# Reading a minibinder interface on a phage minor tail protein

The target is a minor tail protein from Deejayvirinae, possibly a single domain of it: MTFLQGIVDAKPKLLRMHKAPGDLGGVGNSYRIVENMMSSPESEDPAAFINDALVVNYDAEPYQALIYGQIQWTGGSMPQVNCRIRRNGSDLVTGGTTTNSSSYAYASTTQMVYPGESFELWWRGEGSFLVRPTLKAGVNTFLQIEPM

The starting design is a 90-residue minibinder: MLVEYLEVKNIKKFKDLNNEDMVLVRSEIKLKDGEELRGVLWYGKKWYPLNVLDKKKRIKPSKELKKEIEKLAKKEARKFAKKEGIKLKD

Computed backbone of the complex, before any changes:
């Protein structure tokens, strides 16, 4: 008698969320979570989107993934915009400063991803004279966990 | 408010990006107040912070609850690691 109960063909799933309608204003040098996200149609596990985070399924096997975050932004006086990805409440990677809204602010890293881990998109939008940049809603402001 | 019991659902050995062994423990936890939680704990060169979920949502357990869950799950992980020849550093 042989049971194959421990063999689960759990294909790693692409997870994606993007900014729901409602642009966000920058708040200066402090990083803030990108709030009011929504699950993206490309996400293979929409239920992974919980409270502006992507949460890896408890039943998933650990897998290698490209974790990528991107901010579409505009405006501000002498703007400085950065993207940051947080994992389990701690900084994982911070992207470089962008100063020209024709370029997206982004951050990326390749990591092993474990069940129950939680990933968030954070950003900094600083501008001179209190004229701060705006984070644009839509599919171009997003966080994605892509299995490799 | 503390753990009534912790049931280990599985313990697995995995390889990290550098082909080094890791140990992962999945648990179901019943609290004395009737709450049911799930926990994921793993070790790879060091212990990683415990992930606790209420249904699908990751939550932050109290300091006391975290310590109790970690103690129980680490005990099971150490037994498994000894059997598999994996060194866990405390």
């Amino acid at each position: 008698m042989t049971f194959l109960q421990g063999i689960v063909d759990a294909k790693p799933k692409l997870l994606r969320m993007h900014k729901a309608p409602g642009d966000l204003g920058g708040v200066g040098n402090s990083y803030r979570i990108v709030e009011n996200m929504m699950s993206s149609p490309e996400s293979e596990d929409p239920a992974a989107f919980i409270n502006d985070a992507l949460v890896v399924n408890y039943d998933a096997e650990p897998y290698q993934a490209l974790i990528y975050g991107q901010i579409q932004w505009t405006g501000g006086s002498m703007p400085q915009v950065n993207c940051r990805i947080r994992r389990n409440g701690s900084d994982l990677v911070t992207g470089g400063t962008t100063t020209n809204s024709s370029s997206y602010a982004y951050a990326s890293t390749t990591q092993m991803v474990y069940p129950g881990e939680s990933f968030e998109l954070w950003w900094r939008g600083e501008g001179s004279f209190l004229v701060r940049p705006t984070l644009k809603a839509g599919v171009n402001t997003f966080l994605q966990i892509e299995p490799m | 408010m503390l753990v009534e019991y912790l049931e280990v659902k599985n313990i697995k050995k995995f390889k990290d990006l550098n082909n080094e062994d890791m140990v992962l423990v999945r648990s179901e936890i019943k609290l004395k107040d009737g709450e049911e939680l799930r926990g994921v704990l793993w070790y790879g060169k060091k212990w990683y912070p415990l992930n606790v979920l209420d249904k699908k949502k990751r939550i932050k357990p109290s300091k006391e609850l975290k310590k109790e869950i970690e103690k129980l799950a680490k005990k099971e992980a150490r037994k498994f690691a000894k059997k598999e020849g994996i060194k866990l550093k405390d």

The binder lays its strands across the target's Y58–P62 and Y114–G116 loops, reaching neighboring strand residues such as Q64, M112 and E117. The site mixes aromatic and proline rings with acidic side chains and exposed backbone.

Every structure and outcome here comes from a model's prediction, and none from a laboratory measurement. Each design makes one edit to the binder and is compared with the parent sequence, meaning the best one so far.

## 1. L17→F

The binder's L17 sits in a loop and rests against target Q64 and M112. With phenylalanine there, the design is less likely to bind, by the model. No reliable pose emerges, perhaps because a broad, rigid ring cannot settle where leucine fits. The edit is dropped.

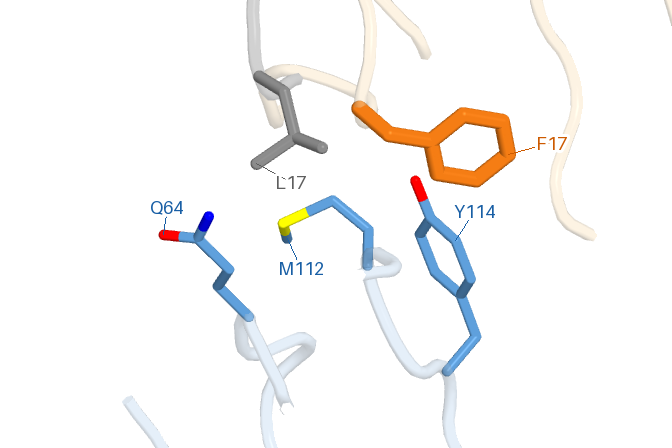
L17→F is overlaid on the parent's pose near target Q64, M112 and Y114, with the old side chain gray, the new one orange and target residues blue. Each close-up shows one of several predicted models, with close polar atoms joined by dashes; a bond that most other predictions lack is treated as absent in the text.

## 2. R38→Y

In the binder's third strand, R38 lies against target Y58. The calculation disfavors tyrosine here and cannot place the binder with confidence. Aromatic rings can pair well, but this one may be too wide and stiff for the space beside Y58.

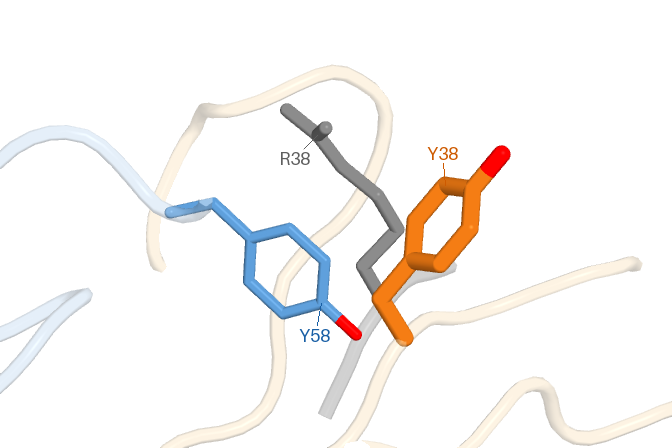
R38→Y is shown beside target Y58.

## 3. F14→A

F14, in the binder's first strand, contacts target P62. Alanine comes out behind in the prediction, with no dependable pose. Aromatic faces stack well on proline rings, and a methyl group probably leaves that surface uncovered.

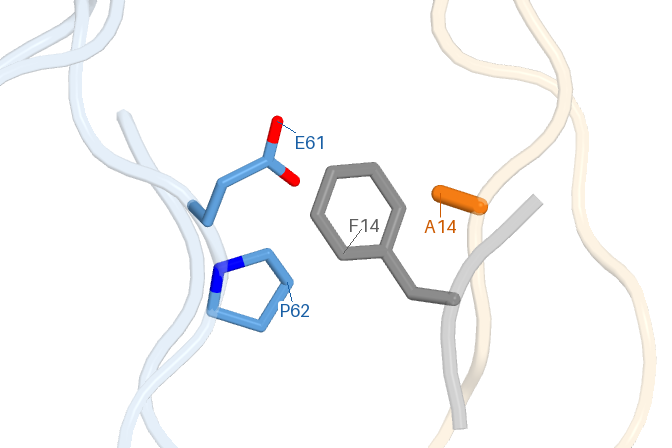
F14→A is shown with target E61 and P62.

## 4. F14→V

Valine now replaces the same binder ring that covers target P62. Predicted affinity is lower, and the binder's placement is uncertain. Hydrophobicity alone seems insufficient, since valine lacks phenylalanine's reach and flat face.

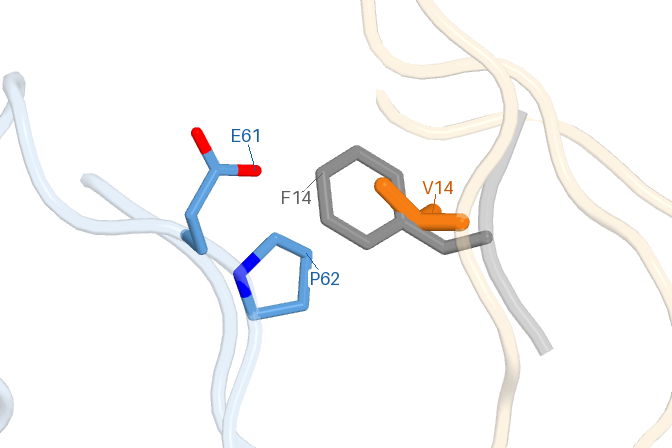
F14→V appears next to target E61 and P62.

## 5. R26→F

From the binder's second strand, R26 hydrogen-bonds to the backbone of target Y58 and A60, leans on Y58 and forms a salt bridge with E61. The phenylalanine design is disfavored by the calculation. It has no convincing pose, plausibly because the ring supplies neither hydrogen-bond donors nor positive charge.

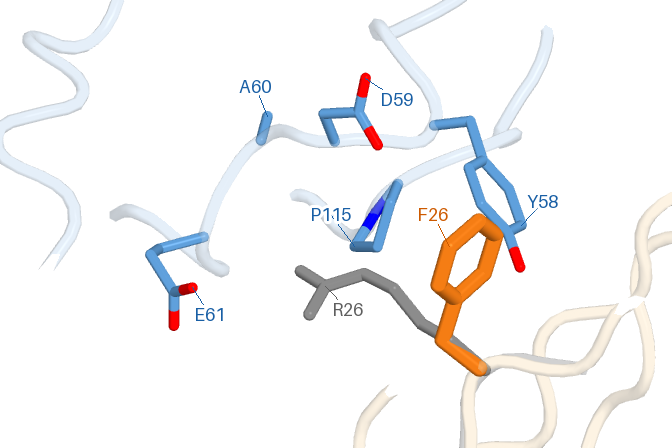
R26→F is laid onto the parent's pose, with target Y58, D59, A60, E61 and P115.

## 6. L24→I

Also in the second strand, binder L24 touches target P62 and P115. By the model, isoleucine makes binding less likely, and no pose is well supported. The two residues are isomers, but isoleucine branches closer to the backbone, which may spoil the fit against the prolines.

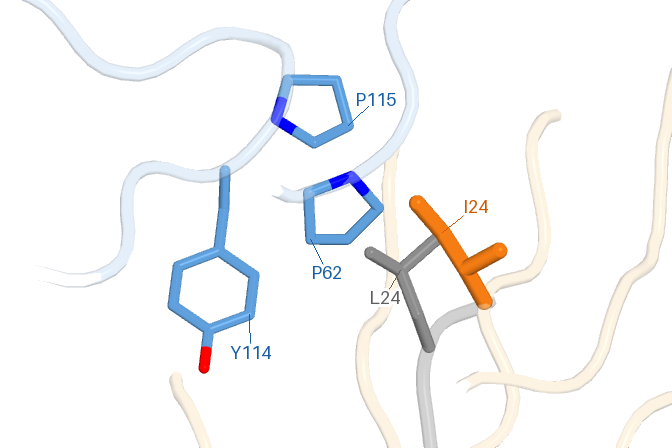
L24→I is shown among target P62, Y114 and P115.

## 7. R38→P

This edit puts proline in place of the binder arginine that rests on target Y58. The design comes out about level in the prediction, so the parent sequence stays.

P38 still contacts Y58, but the pose shifts. Binder R58 gains a salt bridge to target E120, while binder M22 leaves target Y114, and binder R26 and S27 lose their packing and backbone hydrogen bond, respectively, with Y58. The gain may offset the losses, and a positive charge at position 38 appears dispensable.

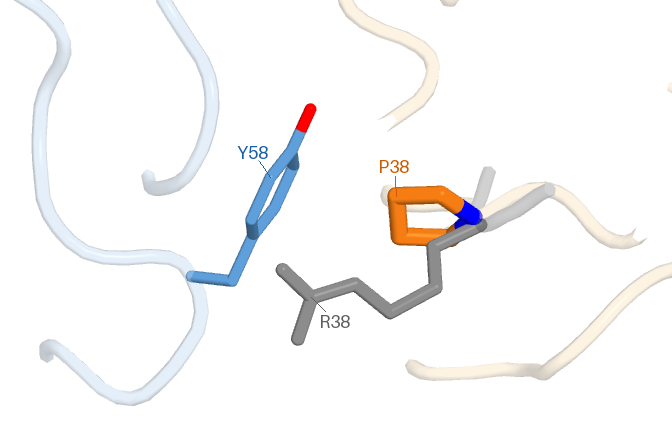
R38→P is drawn against target Y58.

## 8. K56→D

K56, in a binder loop, only grazes target A47, I50 and V55. Aspartate lowers predicted affinity and leaves the pose unresolved. Such faint contacts do not explain the result, though reversing the charge could matter near an acidic surface.

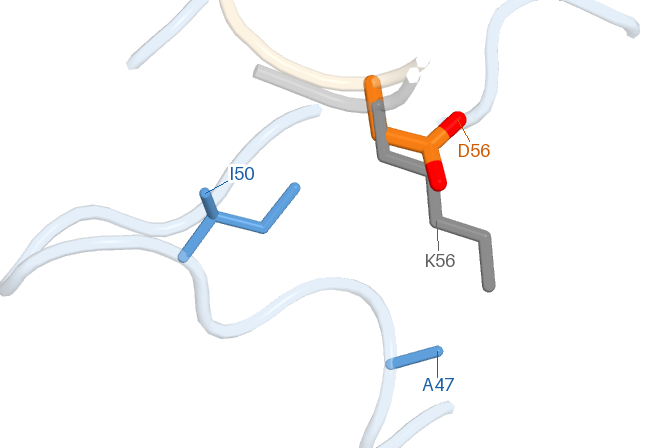
K56→D is shown near target A47 and I50.

## 9. W42→Y

W42, in the binder's third strand, lies against target Y114 and E117. With tyrosine, predicted affinity is much higher, and this design becomes the parent sequence.

Y42 keeps the contact with Y114 and hydrogen-bonds to E117. Elsewhere, binder K12 trades target E61 for a salt bridge with target D9. Binder R26 also pairs with D9 and adds a hydrogen bond to the target's D59 backbone, while binder M22 loses Y114. A smaller ring with a hydroxyl probably suits this aromatic and acidic patch, and the distant rearrangements may contribute too.

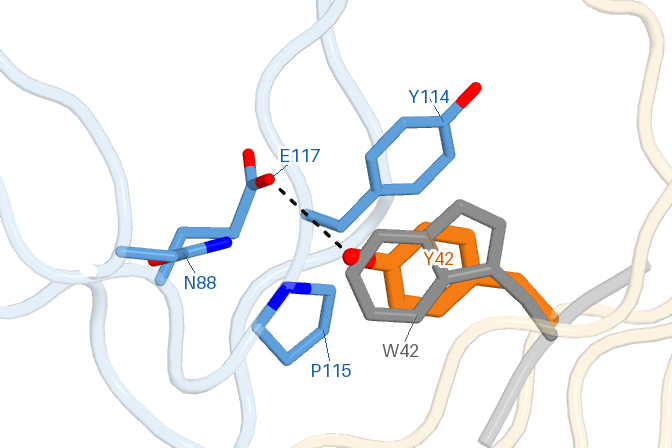
W42→Y is shown with target N88, Y114, P115 and E117.

## 10. K9→F

The binder's K9, in its first strand, touches target I7. Phenylalanine comes out far behind in the prediction, without a trustworthy pose. A hydrophobic neighbor does not guarantee that a ring will fit, and lysine's charge or flexibility may matter more.

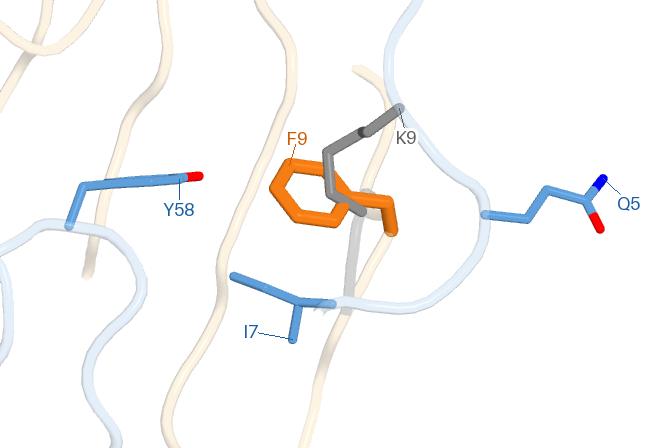
K9→F appears with target Q5, I7 and Y58.

## 11. R38→K

Binder R38 still lies on target Y58 in the parent carrying Y42. With lysine, the design is more likely to bind, by the model, and the new parent sequence carries both K38 and Y42.

K38 keeps the same partner, so the contacts offer no clear explanation. A slim chain may sit more easily beside Y58, which would fit the earlier rejection of bulky tyrosine and tolerance of compact proline.

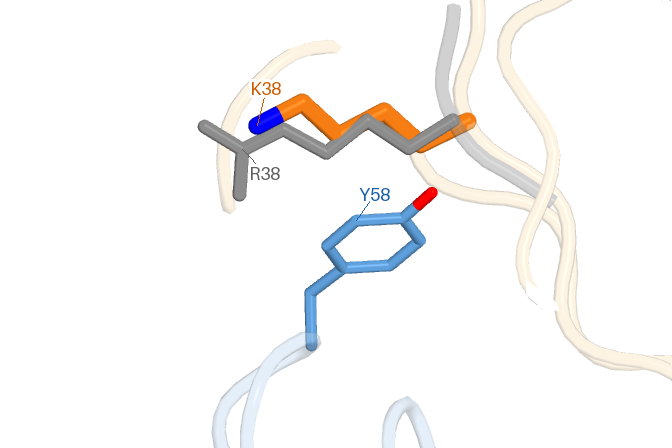
R38→K is shown alongside target Y58.

## 12. L41→F

L41 belongs to the binder's third strand and has no persistent contact with the target. The calculation strongly disfavors phenylalanine. F41 makes no lasting contact either, but binder N51 loses its packing against target E117. The extra bulk may disturb the binder's own structure and displace residues that do face the target.

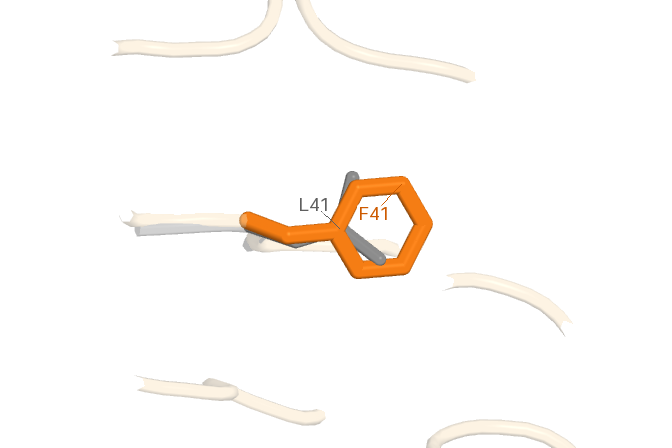
L41→F is shown with no target residue close enough to draw.

## 13. R26→W

Binder R26 now forms a salt bridge with target D9, hydrogen-bonds to the backbone of Y58, D59 and A60, and rests on Y58 and D59. Predicted affinity is far lower with tryptophan, and the model finds no secure pose. An uncharged indole with a lone NH probably cannot replace arginine's spread of donors.

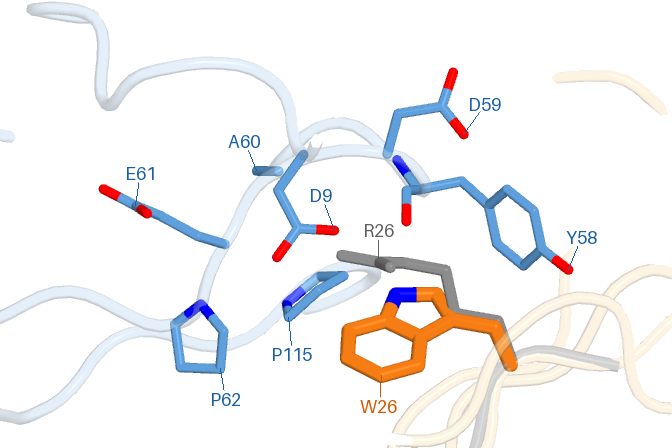
R26→W is overlaid on the parent's pose, with target D9, Y58 through P62, and P115.

## 14. R26→E

Glutamate replaces the binder arginine that links target D9 with the Y58–A60 backbone. This design is much less likely to bind, by the model, and its pose is uncertain. A carboxylate would face an acid and backbone oxygens with no hydrogen to donate. All three replacements point to a need for a positively charged donor.

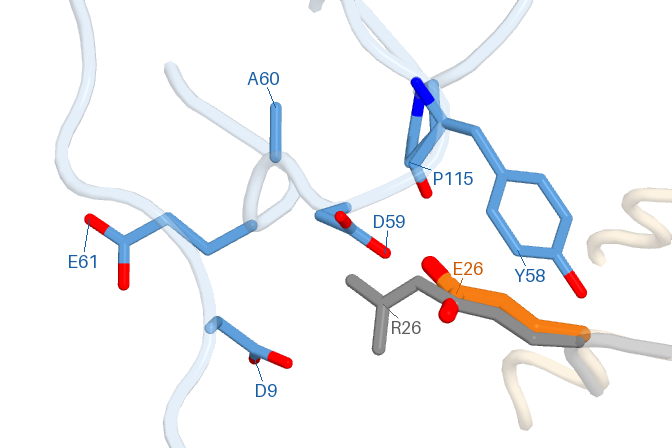
R26→E is laid onto the parent's pose, with target D9, Y58 through E61, and P115.

## 15. N51→Q

In the binder's fourth strand, N51 hydrogen-bonds to the backbone of target P115 and touches G116 and E117. Glutamine falls far behind in the prediction, and no firm pose is found. The amide is retained, but an extra methylene may push it past its partner.

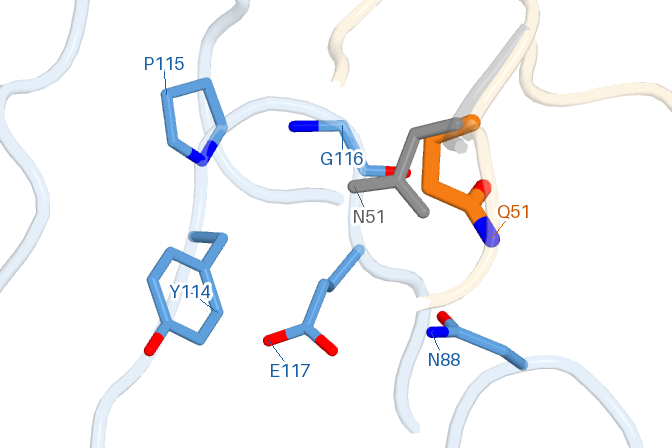
N51→Q is shown with target N88 and Y114 through E117.

## 16. K15→L

K15, in the binder's first strand, just brushes target M112. Leucine is heavily disfavored by the calculation. L15 touches M112 just as lightly, and binder N51 loses contact with target E117. The local contacts do not account for so large an effect, although lost charge may play a part.

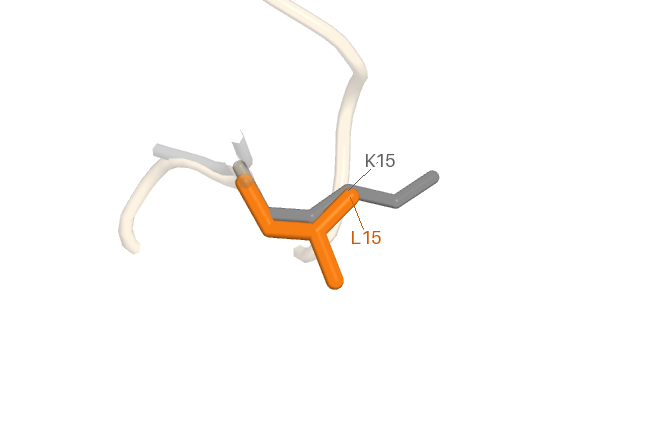
K15→L is shown without target residues, none being near enough to draw.

## 17. R58→L

The binder's loop residue R58 lies against target N88 and S118 and hydrogen-bonds to the G116 backbone. Predicted affinity drops sharply with leucine, and the binder has no reliable placement. A shorter, nonpolar side chain probably cannot reach or satisfy this polar patch.

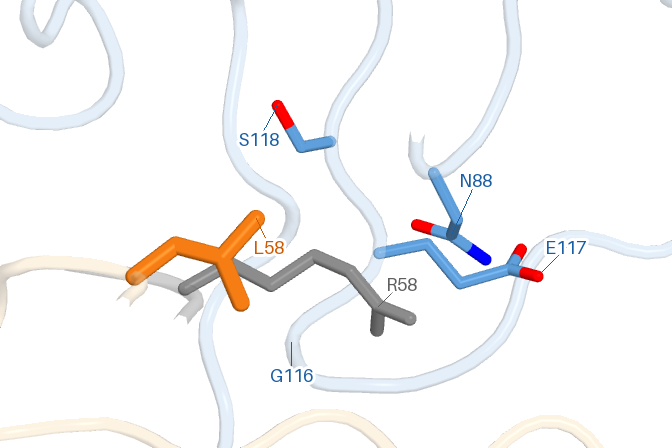
R58→L appears beside target N88, G116, E117 and S118.

## 18. K9→L

In the current parent, binder K9 makes only glancing contact with target I7 and Y58. The leucine design comes out well behind in the prediction, by a large margin. L9 skims the same residues. Binder G39 gains a backbone hydrogen bond to target Y58, while binder R58 loses its bond to target G116. Leucine and phenylalanine both remove lysine's charge, a possible shared cause.

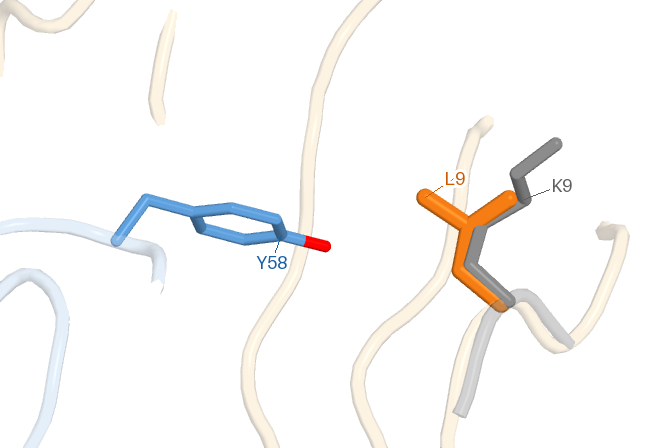
K9→L is drawn near target Y58.

## 19. F14→T

Binder F14 now covers target Y114 as well as P62. Threonine makes binding far less likely, by the model, and yields no credible pose. Like alanine and valine, it is probably too small to stand in for the ring.

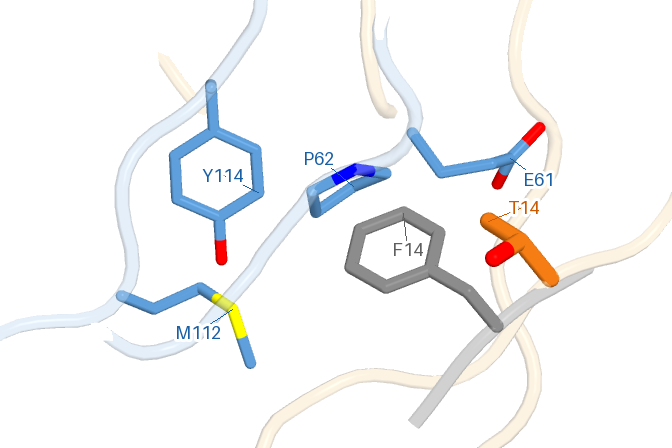
F14→T is shown with target E61, P62, M112 and Y114.

## The resulting design

The best design overall is design 11, carrying W42→Y and R38→K. Its predicted affinity is much higher than that of the starting design, and its modelled interface is confident.

Its sequence is: MLVEYLEVKNIKKFKDLNNEDMVLVRSEIKLKDGEELKGVLYYGKKWYPLNVLDKKKRIKPSKELKKEIEKLAKKEARKFAKKEGIKLKD

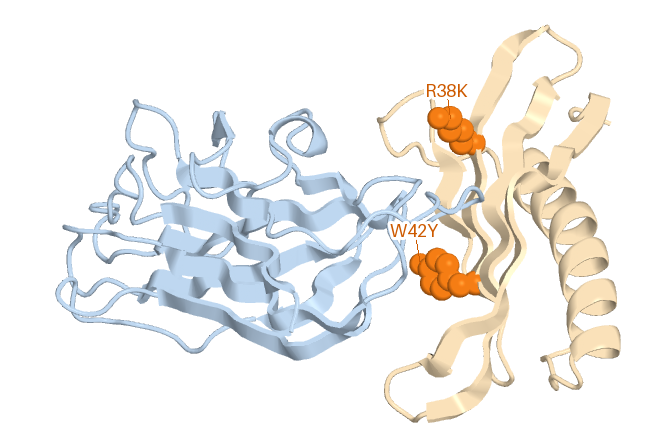
The whole final complex shows the target in pale blue, the binder in pale orange and the side chains changed from the start as orange spheres.

## What this target wants from a binder

The predictions favor closely fitted hydrophobic side chains over the target's nonpolar surfaces: binder F14 on P62 and Y114, L24 on P62, and L17 by Q64, Q111 and M112. Target Y58 is a hub, met by binder K38, V40, L53 and the S27 backbone. At binder position 38, slender lysine is preferred.

Around these contacts, the predictions favor well-placed hydrogen-bond donors. Binder R26 joins target D9 to the Y58–A60 backbone, while binder N51 and R58 reach the backbone of P115 and G116. Binder Y42, the source of the largest predicted gain, combines a ring against target Y114 with a hydrogen bond to E117.

The calculations argue against shrinking binder position 14, adding aromatic bulk at 17, 38 or 41, and replacing arginine at 26 or 58 with hydrophobic or, at 26, acidic residues. Even the modest swaps L24→I and N51→Q are disfavored. The peripheral binder lysines at 9, 15 and 56 also appear worth keeping, possibly because positive charge complements this acidic site.